# Reading a Nanobody's Interface with a HicA Family Toxin

The target is a HicA family toxin of a type II toxin-antitoxin system, from Betaproteobacteria: MRFRVINTTVEVGMSNKHLHLLQSIYRDPPSANIHWREIESLLVHLGASIEAAHGSRFRIVLNKVEVFLHHPHNSSTCPKQEIKQIREFLAHAGVTLSSYEAGL

The binder, a nanobody numbered straight along its chain, starts as: QVQLVESGGGSVQAGGSLRLSCAASGRTSSINLMAWFRQAPGKERENVAVIVGISGTTYYAESVKGRFTISRDNAKNTVYLQMNSLKPEDTAVYYCAARLPGPFDGGRSLADYYWGQGTQVTVSS

This is the structural model for those sequences.
Amino acid sequence: MRFRVINTTVEVGMSNKHLHLLQSIYRDPPSANIHWREIESLLVHLGASIEAAHGSRFRIVLNKVEVFLHHPHNSSTCPKQEIKQIREFLAHAGVTLSSYEAGL
Amino acid sequence: QVQLVESGGGSVQAGGSLRLSCAASGRTSSINLMAWFRQAPGKERENVAVIVGISGTTYYAESVKGRFTISRDNAKNTVYLQMNSLKPEDTAVYYCAARLPGPFDGGRSLADYYWGQGTQVTVSS
């Protein structure tokens, strides 16, 4: 199976960072330096909906998979436990390094 | 179900400034990304700026960094492109674009966006 090259001319500056971000999310252990703004950017690029929810949370839906995360602060890094929640969510939604690179 | 209307284009001398506006209407509550693209004669349409989601994180093409600023007014469903230090190579039709949530199938393409009709920007020497 050939990896699909992401068209970087459509959303400049996002595509270059998204593969590296996915690598950081799936690394064991995950990177300590992932900011919430980076996670939102990836999720929007992937086509997720993001809505504010009660209790200082927001609801994220991608490919009919749902997660609730604590309301992020744009200037703060994500705790490792939240990165693990995001990894599990992405995997359940069908977004892994291999599926992202394959473009299937 | 989303309509986008650009305004603010025109002619300006090199070194000048212009501010483009893009008003969104229709089913705007689901828009999760807005962007400015441009297309010069004989060239492919290219993204110049993006503003993302709730956070308002912005991204820029290298050719416009430090000169262009994308911003928005959520109360008016309006996105702006402030263009400073304009150069003749910035001459193009500028398009506003918006994306809603949807599947990421095989990457991003121009077909994933709602488009405005475009506004001409002309920068003379």

The structures and every gain or loss in binding described here are computed; none has been measured.

## CDR2 beside Glu40

What does leucine in place of Ser55 do? In the starting design, the baseline here, Ser55 hydrogen-bonds to the target's Glu40 through both its backbone and its side chain.

The mutation is computed to be favorable. Leu55 keeps the backbone bond, gives up the side-chain one, and packs against the target's Trp36, Arg37 and Glu40. The larger nonpolar side chain probably covers more of this surface. The mutant becomes the baseline.

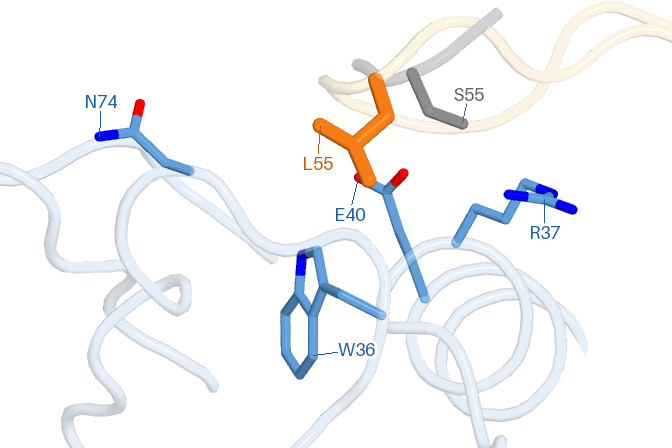
Leucine in place of Ser55, near the target's Trp36, Arg37, Glu40 and Asn74; the old side chain is gray, the new one orange and the target's residues blue. Throughout, dashed lines are the polar contacts of just the one model drawn; a bond that most other predictions lack is treated as absent in the text.

## CDR3 near Gly103

Does alanine in place of Gly106 matter? Gly106 only grazes the target's Gly103.

This mutant is computed to be neutral, so the baseline stands. Yet Ala106 makes a backbone hydrogen bond to the target's His45 and packs on Tyr100, Gly103 and Leu104. The added contacts don't explain why binding is predicted to stay level.

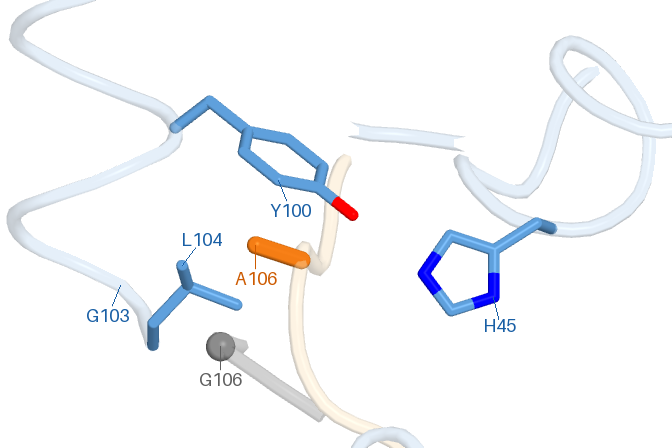
Alanine in place of Gly106, near the target's His45, Tyr100, Gly103 and Leu104.

## CDR2 and CDR3 together

What if three residues change at once: leucine in place of Ile54, arginine in place of Asp105 and tyrosine in place of Arg108? Ile54 bonds to Glu40 through its backbone and packs on the target's Ile50, Glu51, Ala52 and Phe58. Asp105 forms a salt bridge with the target's Arg4, while Arg108 packs on His45 and its side chain bonds to that residue's backbone.

Together they are computed to be favorable, and this mutant is the new baseline. Leu54 repeats the old contacts, Arg105 merely brushes Gly103, and Tyr108 adds a side-chain bond to the backbone of the target's Gly47. That extra bond may help, but no single mutation can claim the gain.

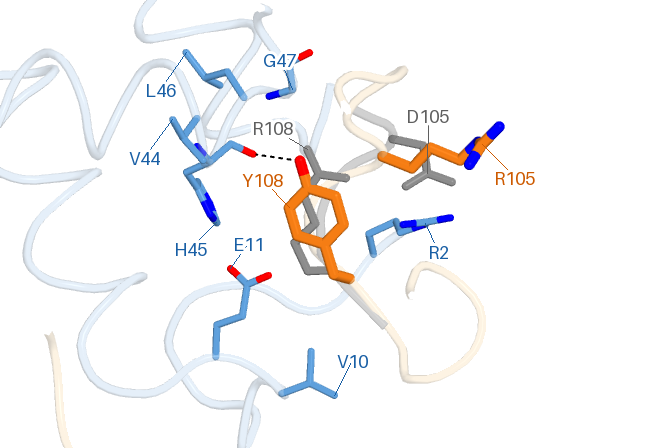
Tyrosine in place of Arg108 and arginine in place of Asp105, near the target's Val10, Glu11, His45, Leu46 and Gly47.

How does the baseline take isoleucine in place of both Leu54 and Leu55, with alanine in place of both Gly106 and Ser109? The two leucines pack on the Glu40 side of the target and bond to Glu40 through their backbones. Gly106 and Ser109 make only light contact, with Gly103 and Val10.

The combination is computed to be favorable and is carried forward. Ile54 matches Leu54's contacts; Ile55 keeps Arg37 and Glu40 but lets go of Trp36 and Phe58. Ala106 again bonds to His45 and packs on Tyr100, Gly103 and Leu104, and Ala109 stays on the fringe. The contacts at Ala106 may contribute, though alanine there was neutral alone in an earlier background.

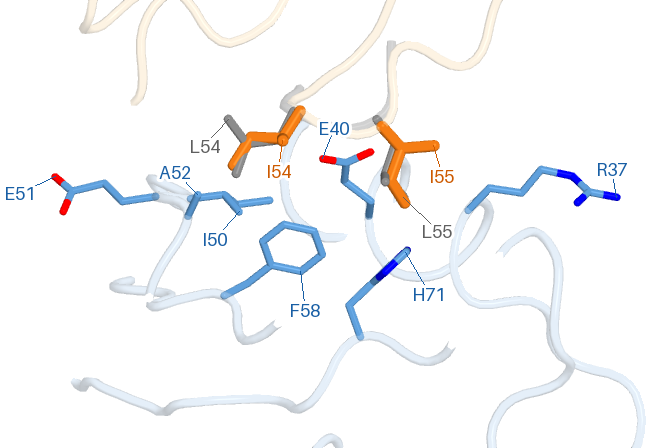
Isoleucine in place of Leu54 and Leu55, near the target's Arg37, Glu40, Ile50, Ala52 and Phe58.

Would methionine in place of Ile55 serve as well? Ile55 packs on the target's Arg37 and Glu40 and holds the backbone bond to Glu40.

The swap is computed to be neutral, and the baseline is kept. Met55 retains those contacts and adds Trp36 and Asn74. Both side chains are nonpolar and of similar bulk, which may be why the exchange costs nothing.

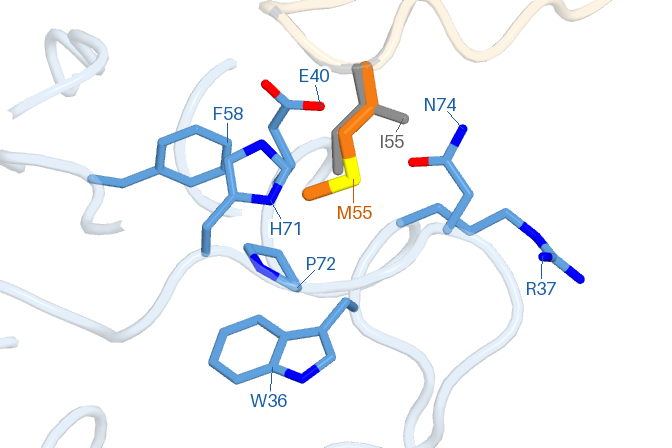
Methionine in place of Ile55, near the target's Trp36, Arg37, Glu40 and Asn74.

What follows from histidine in place of Ile54, alanine in place of Pro103 and isoleucine in place of Tyr108? Ile54 packs on Ile50, Glu51, Ala52 and Phe58; Pro103 lies lightly along Leu46, Gly47, Leu62 and Asn63; Tyr108 bonds to the target's Val10 backbone to backbone, and its side chain bonds to the backbones of His45 and Gly47.

As a set, they are computed to be strongly unfavorable, and the baseline stays. The binder shifts on the target. His54 keeps only its backbone bond to Glu40, Ala103 touches what Pro103 did, and Ile108 packs on Asn7 instead. Polar histidine probably suits the nonpolar patch poorly, but the loss belongs to all three mutations jointly.

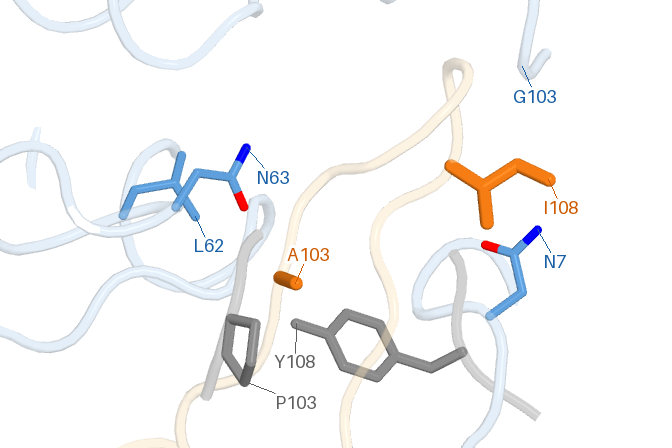
Isoleucine in place of Tyr108 and alanine in place of Pro103, with the old binder laid onto the new pose, near the target's Asn7, Leu62, Asn63 and Gly103.

## CDR3 and its neighbors

Can CDR3 take valine in place of Pro103, arginine in place of Ala106 and glycine in place of Tyr113? Besides the contacts already described for Pro103 and Ala106, the baseline has Tyr113 packing on the target's Val10 and Val12.

This mutant is computed to be strongly unfavorable and is set aside. The model can't settle where the binder sits, so new contacts can't be read. Glycine has no side chain to replace the tyrosine ring, one plausible part of a shared loss.

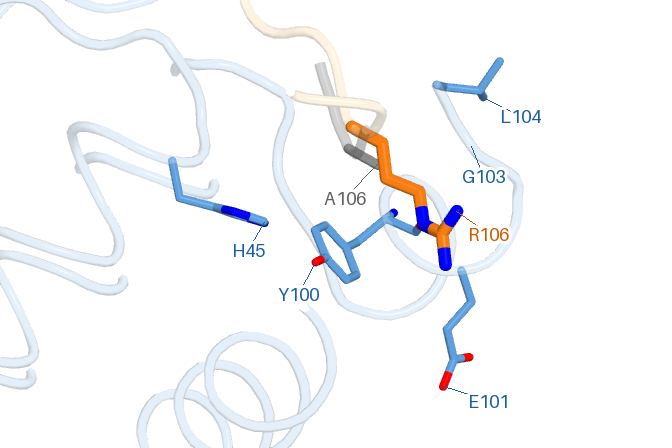
Arginine in place of Ala106, near the target's His45, Tyr100, Glu101, Gly103 and Leu104.

What about phenylalanine in place of Leu33, arginine in place of Gly53, lysine in place of Arg99 and methionine in place of Arg105? Leu33 packs on the target's Val12 and Val44. Gly53 and Arg99 touch lightly, at Glu40 and Val44 and at Val44 and His45, while Arg105 bonds to Leu46 backbone to backbone.

Against the unchanged baseline, the four are computed to be strongly unfavorable. No dependable pose emerges, which leaves the cause, and each mutation's share, open.

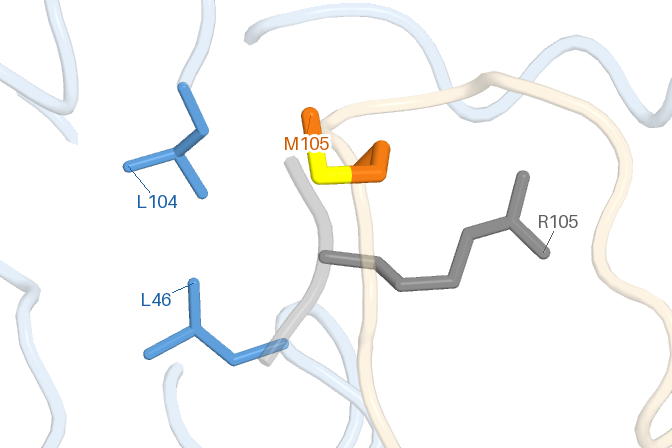
Methionine in place of Arg105, near the target's Leu46 and Leu104.

And proline in place of Thr57, leucine in place of Phe104, arginine in place of Tyr108 and isoleucine in place of Tyr113? Thr57 packs on Arg37. Phe104 packs on Leu46, Val95, Ser99 and Tyr100 and bonds to Asn63 through its backbone. The two tyrosines make the contacts given above.

Here too the result is computed to be strongly unfavorable, and the baseline holds. The predicted placement is too uncertain to show new contacts. Three aromatic rings disappear at once, a likely but unseparated cause.

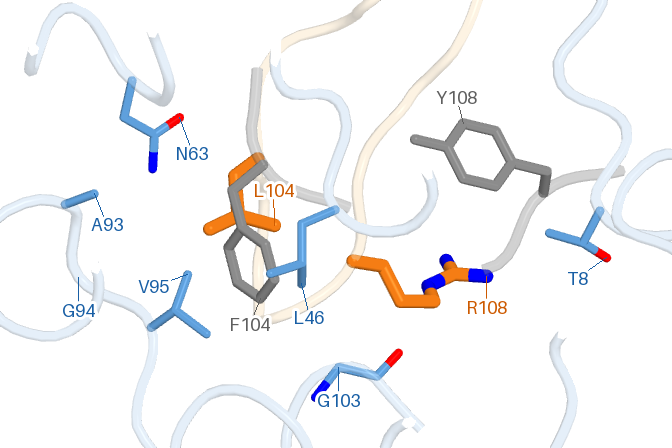
Leucine in place of Phe104 and arginine in place of Tyr108, near the target's Thr8, Leu46, Asn63, Val95 and Gly103.

Does Tyr108 matter by itself, with proline in its place and nothing else altered? The tyrosine bonds to Val10, His45 and Gly47 and packs on His45.

Proline is computed to be strongly unfavorable, so Tyr108 remains. The binder shifts, and Pro108 packs on Val10 and Glu11, with the tyrosine's bonds gone. Proline lacks the aromatic ring and hydroxyl, which probably explains much of the loss.

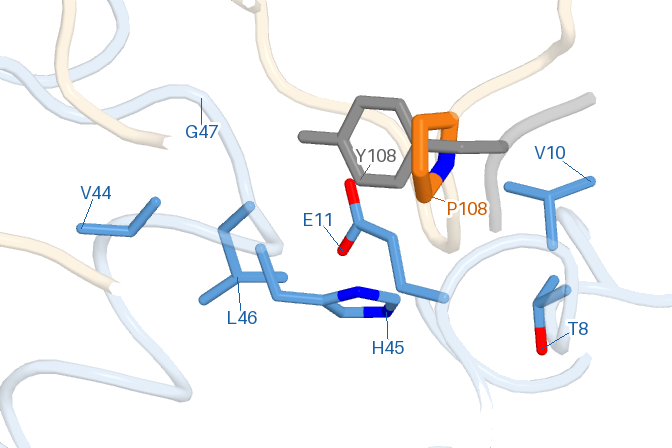
Proline in place of Tyr108, near the target's Val10, Glu11, His45 and Gly47.

How much bulk fits at Ala106, if phenylalanine takes its place? Alanine bonds to His45 through its backbone and packs on Tyr100, Gly103 and Leu104.

The larger residue is computed to be unfavorable, and the baseline is retained. Phe106 keeps the His45 bond and packs on Leu46, Ser99, Tyr100 and Gly103, but neighboring Phe104 loses its backbone bond to Asn63. Sheer size may be crowding this spot.

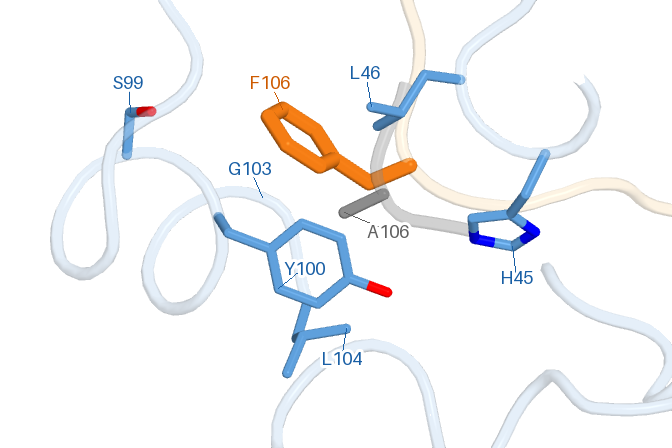
Phenylalanine in place of Ala106, near the target's His45, Leu46, Ser99, Tyr100 and Gly103.

What if that phenylalanine in place of Ala106 comes with glycine in place of Pro101, proline in place of Arg105 and glycine in place of Leu110? Pro101 packs on the target's Ala48 and Ser49, Arg105 has its backbone bond to Leu46, and Leu110 packs on Val10.

The group is computed to be strongly unfavorable and goes no further. Its modelled position is unreliable, so contacts can't be compared. The two glycines remove nonpolar side chains that touch the target, which may add to the cost of Phe106.

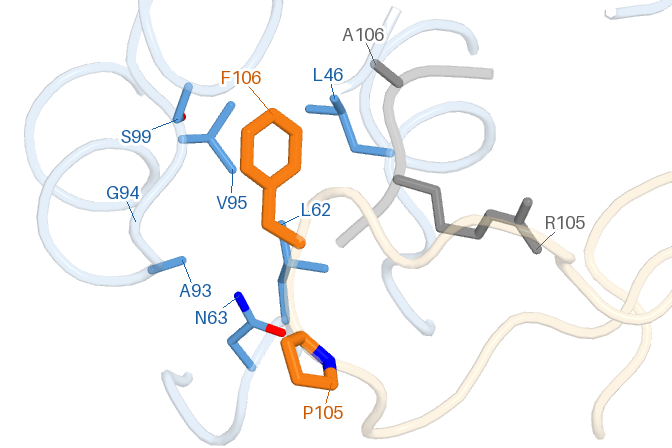
Phenylalanine in place of Ala106 and proline in place of Arg105, with the mutant laid onto the baseline's pose, near the target's Leu46, Asn63, Val95 and Ser99.

## All three loops

Can the baseline absorb glutamine in place of Asn32, isoleucine in place of Pro101, leucine in place of Phe104 and glycine in place of Tyr108? Asn32 packs on the target's Val44, and its side chain bonds to the backbone of Ala48. The other three hold the CDR3 contacts already described.

The outcome is computed to be strongly unfavorable, leaving the baseline in place. Again the binder's position is unresolved. Losing two aromatic side chains is a reasonable suspect, though nothing here isolates it.

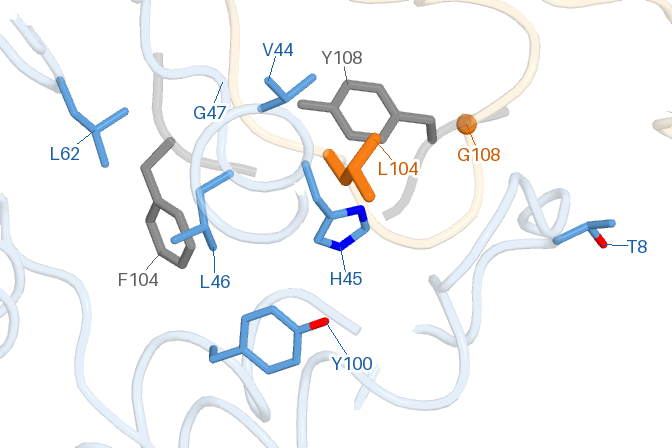
Leucine in place of Phe104 and glycine in place of Tyr108, with the mutant laid onto the baseline's pose, near the target's His45, Leu46, Gly47 and Tyr100.

What do asparagine in place of Leu33, arginine in place of Ile54 and lysine in place of Tyr108 do together? Leu33 packs on Val12 and Val44, Ile54 on the Ile50 to Phe58 patch, and Tyr108 on His45.

They are computed to be strongly unfavorable, and the baseline persists. In a shifted pose, Asn33 keeps only Val44, Arg54 keeps Phe58 and the backbone bond to Glu40, and Lys108 just skims Gly103. Polar and charged side chains probably make poor substitutes on these largely nonpolar contacts.

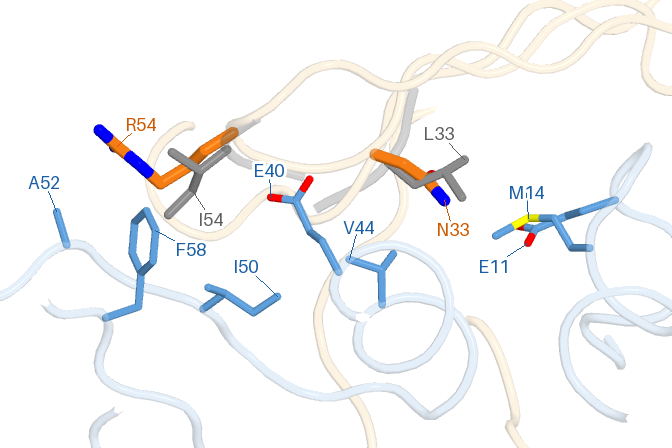
Arginine in place of Ile54 and asparagine in place of Leu33, near the target's Glu11, Met14, Glu40, Val44, Ile50 and Phe58.

Is lysine in place of Arg99 a safe exchange of one positive charge for another? Arg99 only lightly touches the target's Val44 and His45.

It is computed to be strongly unfavorable, so arginine stays. Lys99 even gains a salt bridge with the target's Glu11, while Leu33 loses Val12 and Phe104 loses its bond to Asn63. The contacts don't account for so large a drop.

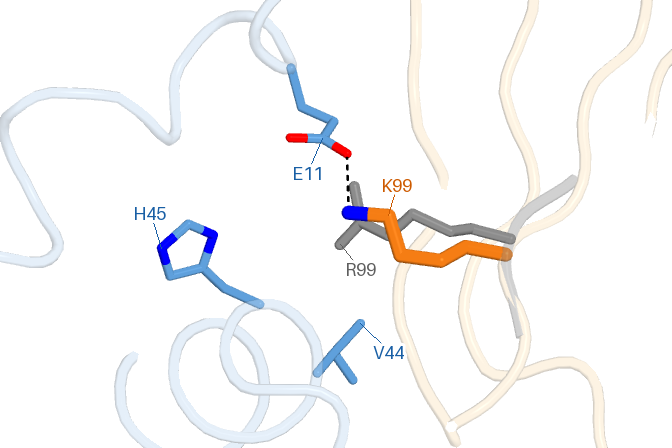
Lysine in place of Arg99, near the target's Glu11, Val44 and His45.

What does glutamate in place of Arg105 change? Arg105 bonds to Leu46, backbone to backbone.

The reversal of charge is computed to be unfavorable, and the baseline is unchanged. The pose shifts and Glu105 has no lasting contact with the target. A negative charge may simply suit this stretch less well.

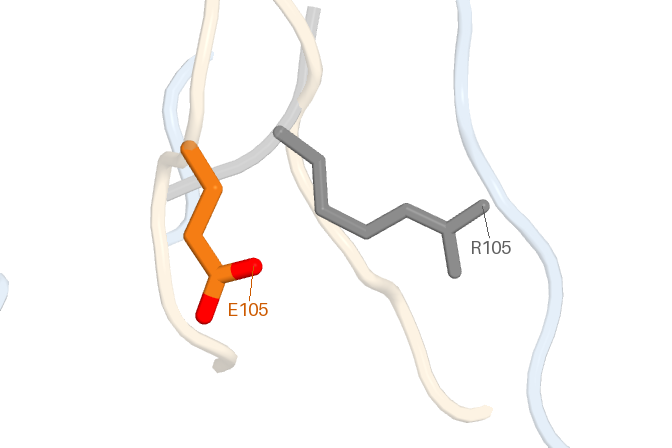
Glutamate in place of Arg105, with the old binder laid onto the new pose and no target residue close enough to be drawn.

And isoleucine in place of Val52, threonine in place of Tyr59, proline in place of Ala106 and histidine in place of Tyr113? Val52 packs on Val44, Tyr59 on Gly13 and Met14, and Tyr113 on Val10 and Val12; Ala106 sits as before.

Combined, they are computed to be strongly unfavorable. The binder moves: Ile52 packs on Ser41 and Val44, Thr59 finds no steady partner, Pro106 keeps only Gly103, and His113 just reaches Val10. Lost nonpolar and aromatic cover is the likeliest shared reason.

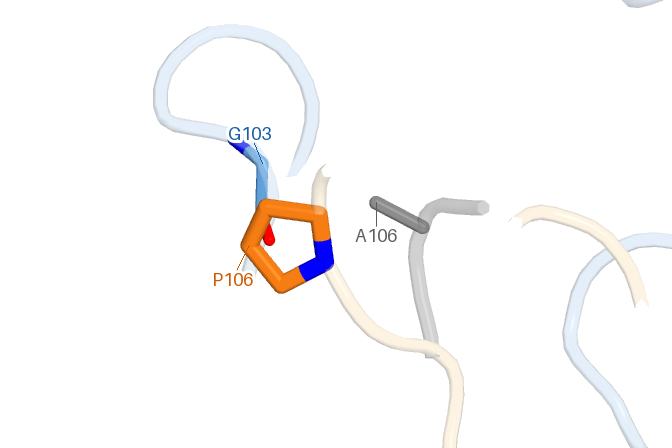
Proline in place of Ala106, with the old binder laid onto the new pose, near the target's Gly103.

The overall best is therefore the mutant that brought in Ile54, Ile55, Ala106 and Ala109, on top of Arg105 and Tyr108. It is predicted to bind far better than the starting design: QVQLVESGGGSVQAGGSLRLSCAASGRTSSINLMAWFRQAPGKERENVAVIVGIIGTTYYAESVKGRFTISRDNAKNTVYLQMNSLKPEDTAVYYCAARLPGPFRAGYALADYYWGQGTQVTVSS

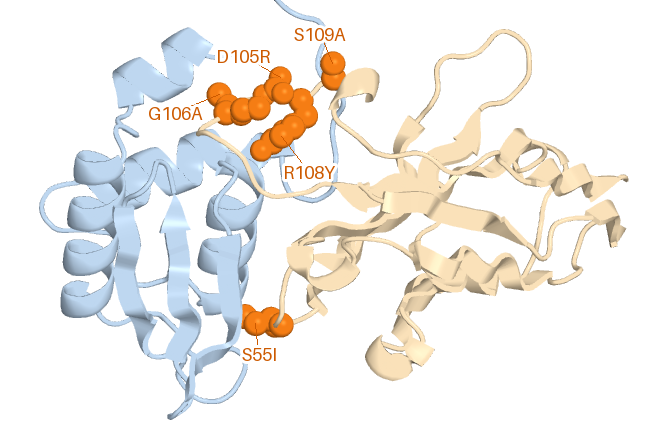
The whole final complex, target pale blue and binder pale orange, with the side chains that differ from the start as orange spheres.

## What this target wants from a binder

The predictions favor nonpolar side chains in CDR2. At position 55, leucine alone improves on serine, and isoleucine and methionine score alike. At 54, isoleucine and leucine both appear in improved designs, whereas histidine and arginine appear only in poor combinations.

In CDR3, they favor Tyr108, which reaches Val10, His45 and Gly47; proline alone is costly there, and every other replacement for this tyrosine fails in company. Position 106 wants something small: alanine is tolerated, phenylalanine alone is worse, and arginine and proline fall in failed groups. Arg105 is preferred to glutamate, and Arg99 to lysine, although the contacts at 99 don't say why.

Leu33, Pro101, Phe104 and Tyr113 carry nonpolar or aromatic contacts and are best kept, a more tentative lesson because they change only alongside other residues. What to avoid is polar or charged side chains on the Ile50 to Phe58 patch, bulk at 106, and several simultaneous changes among the contact residues of CDR3.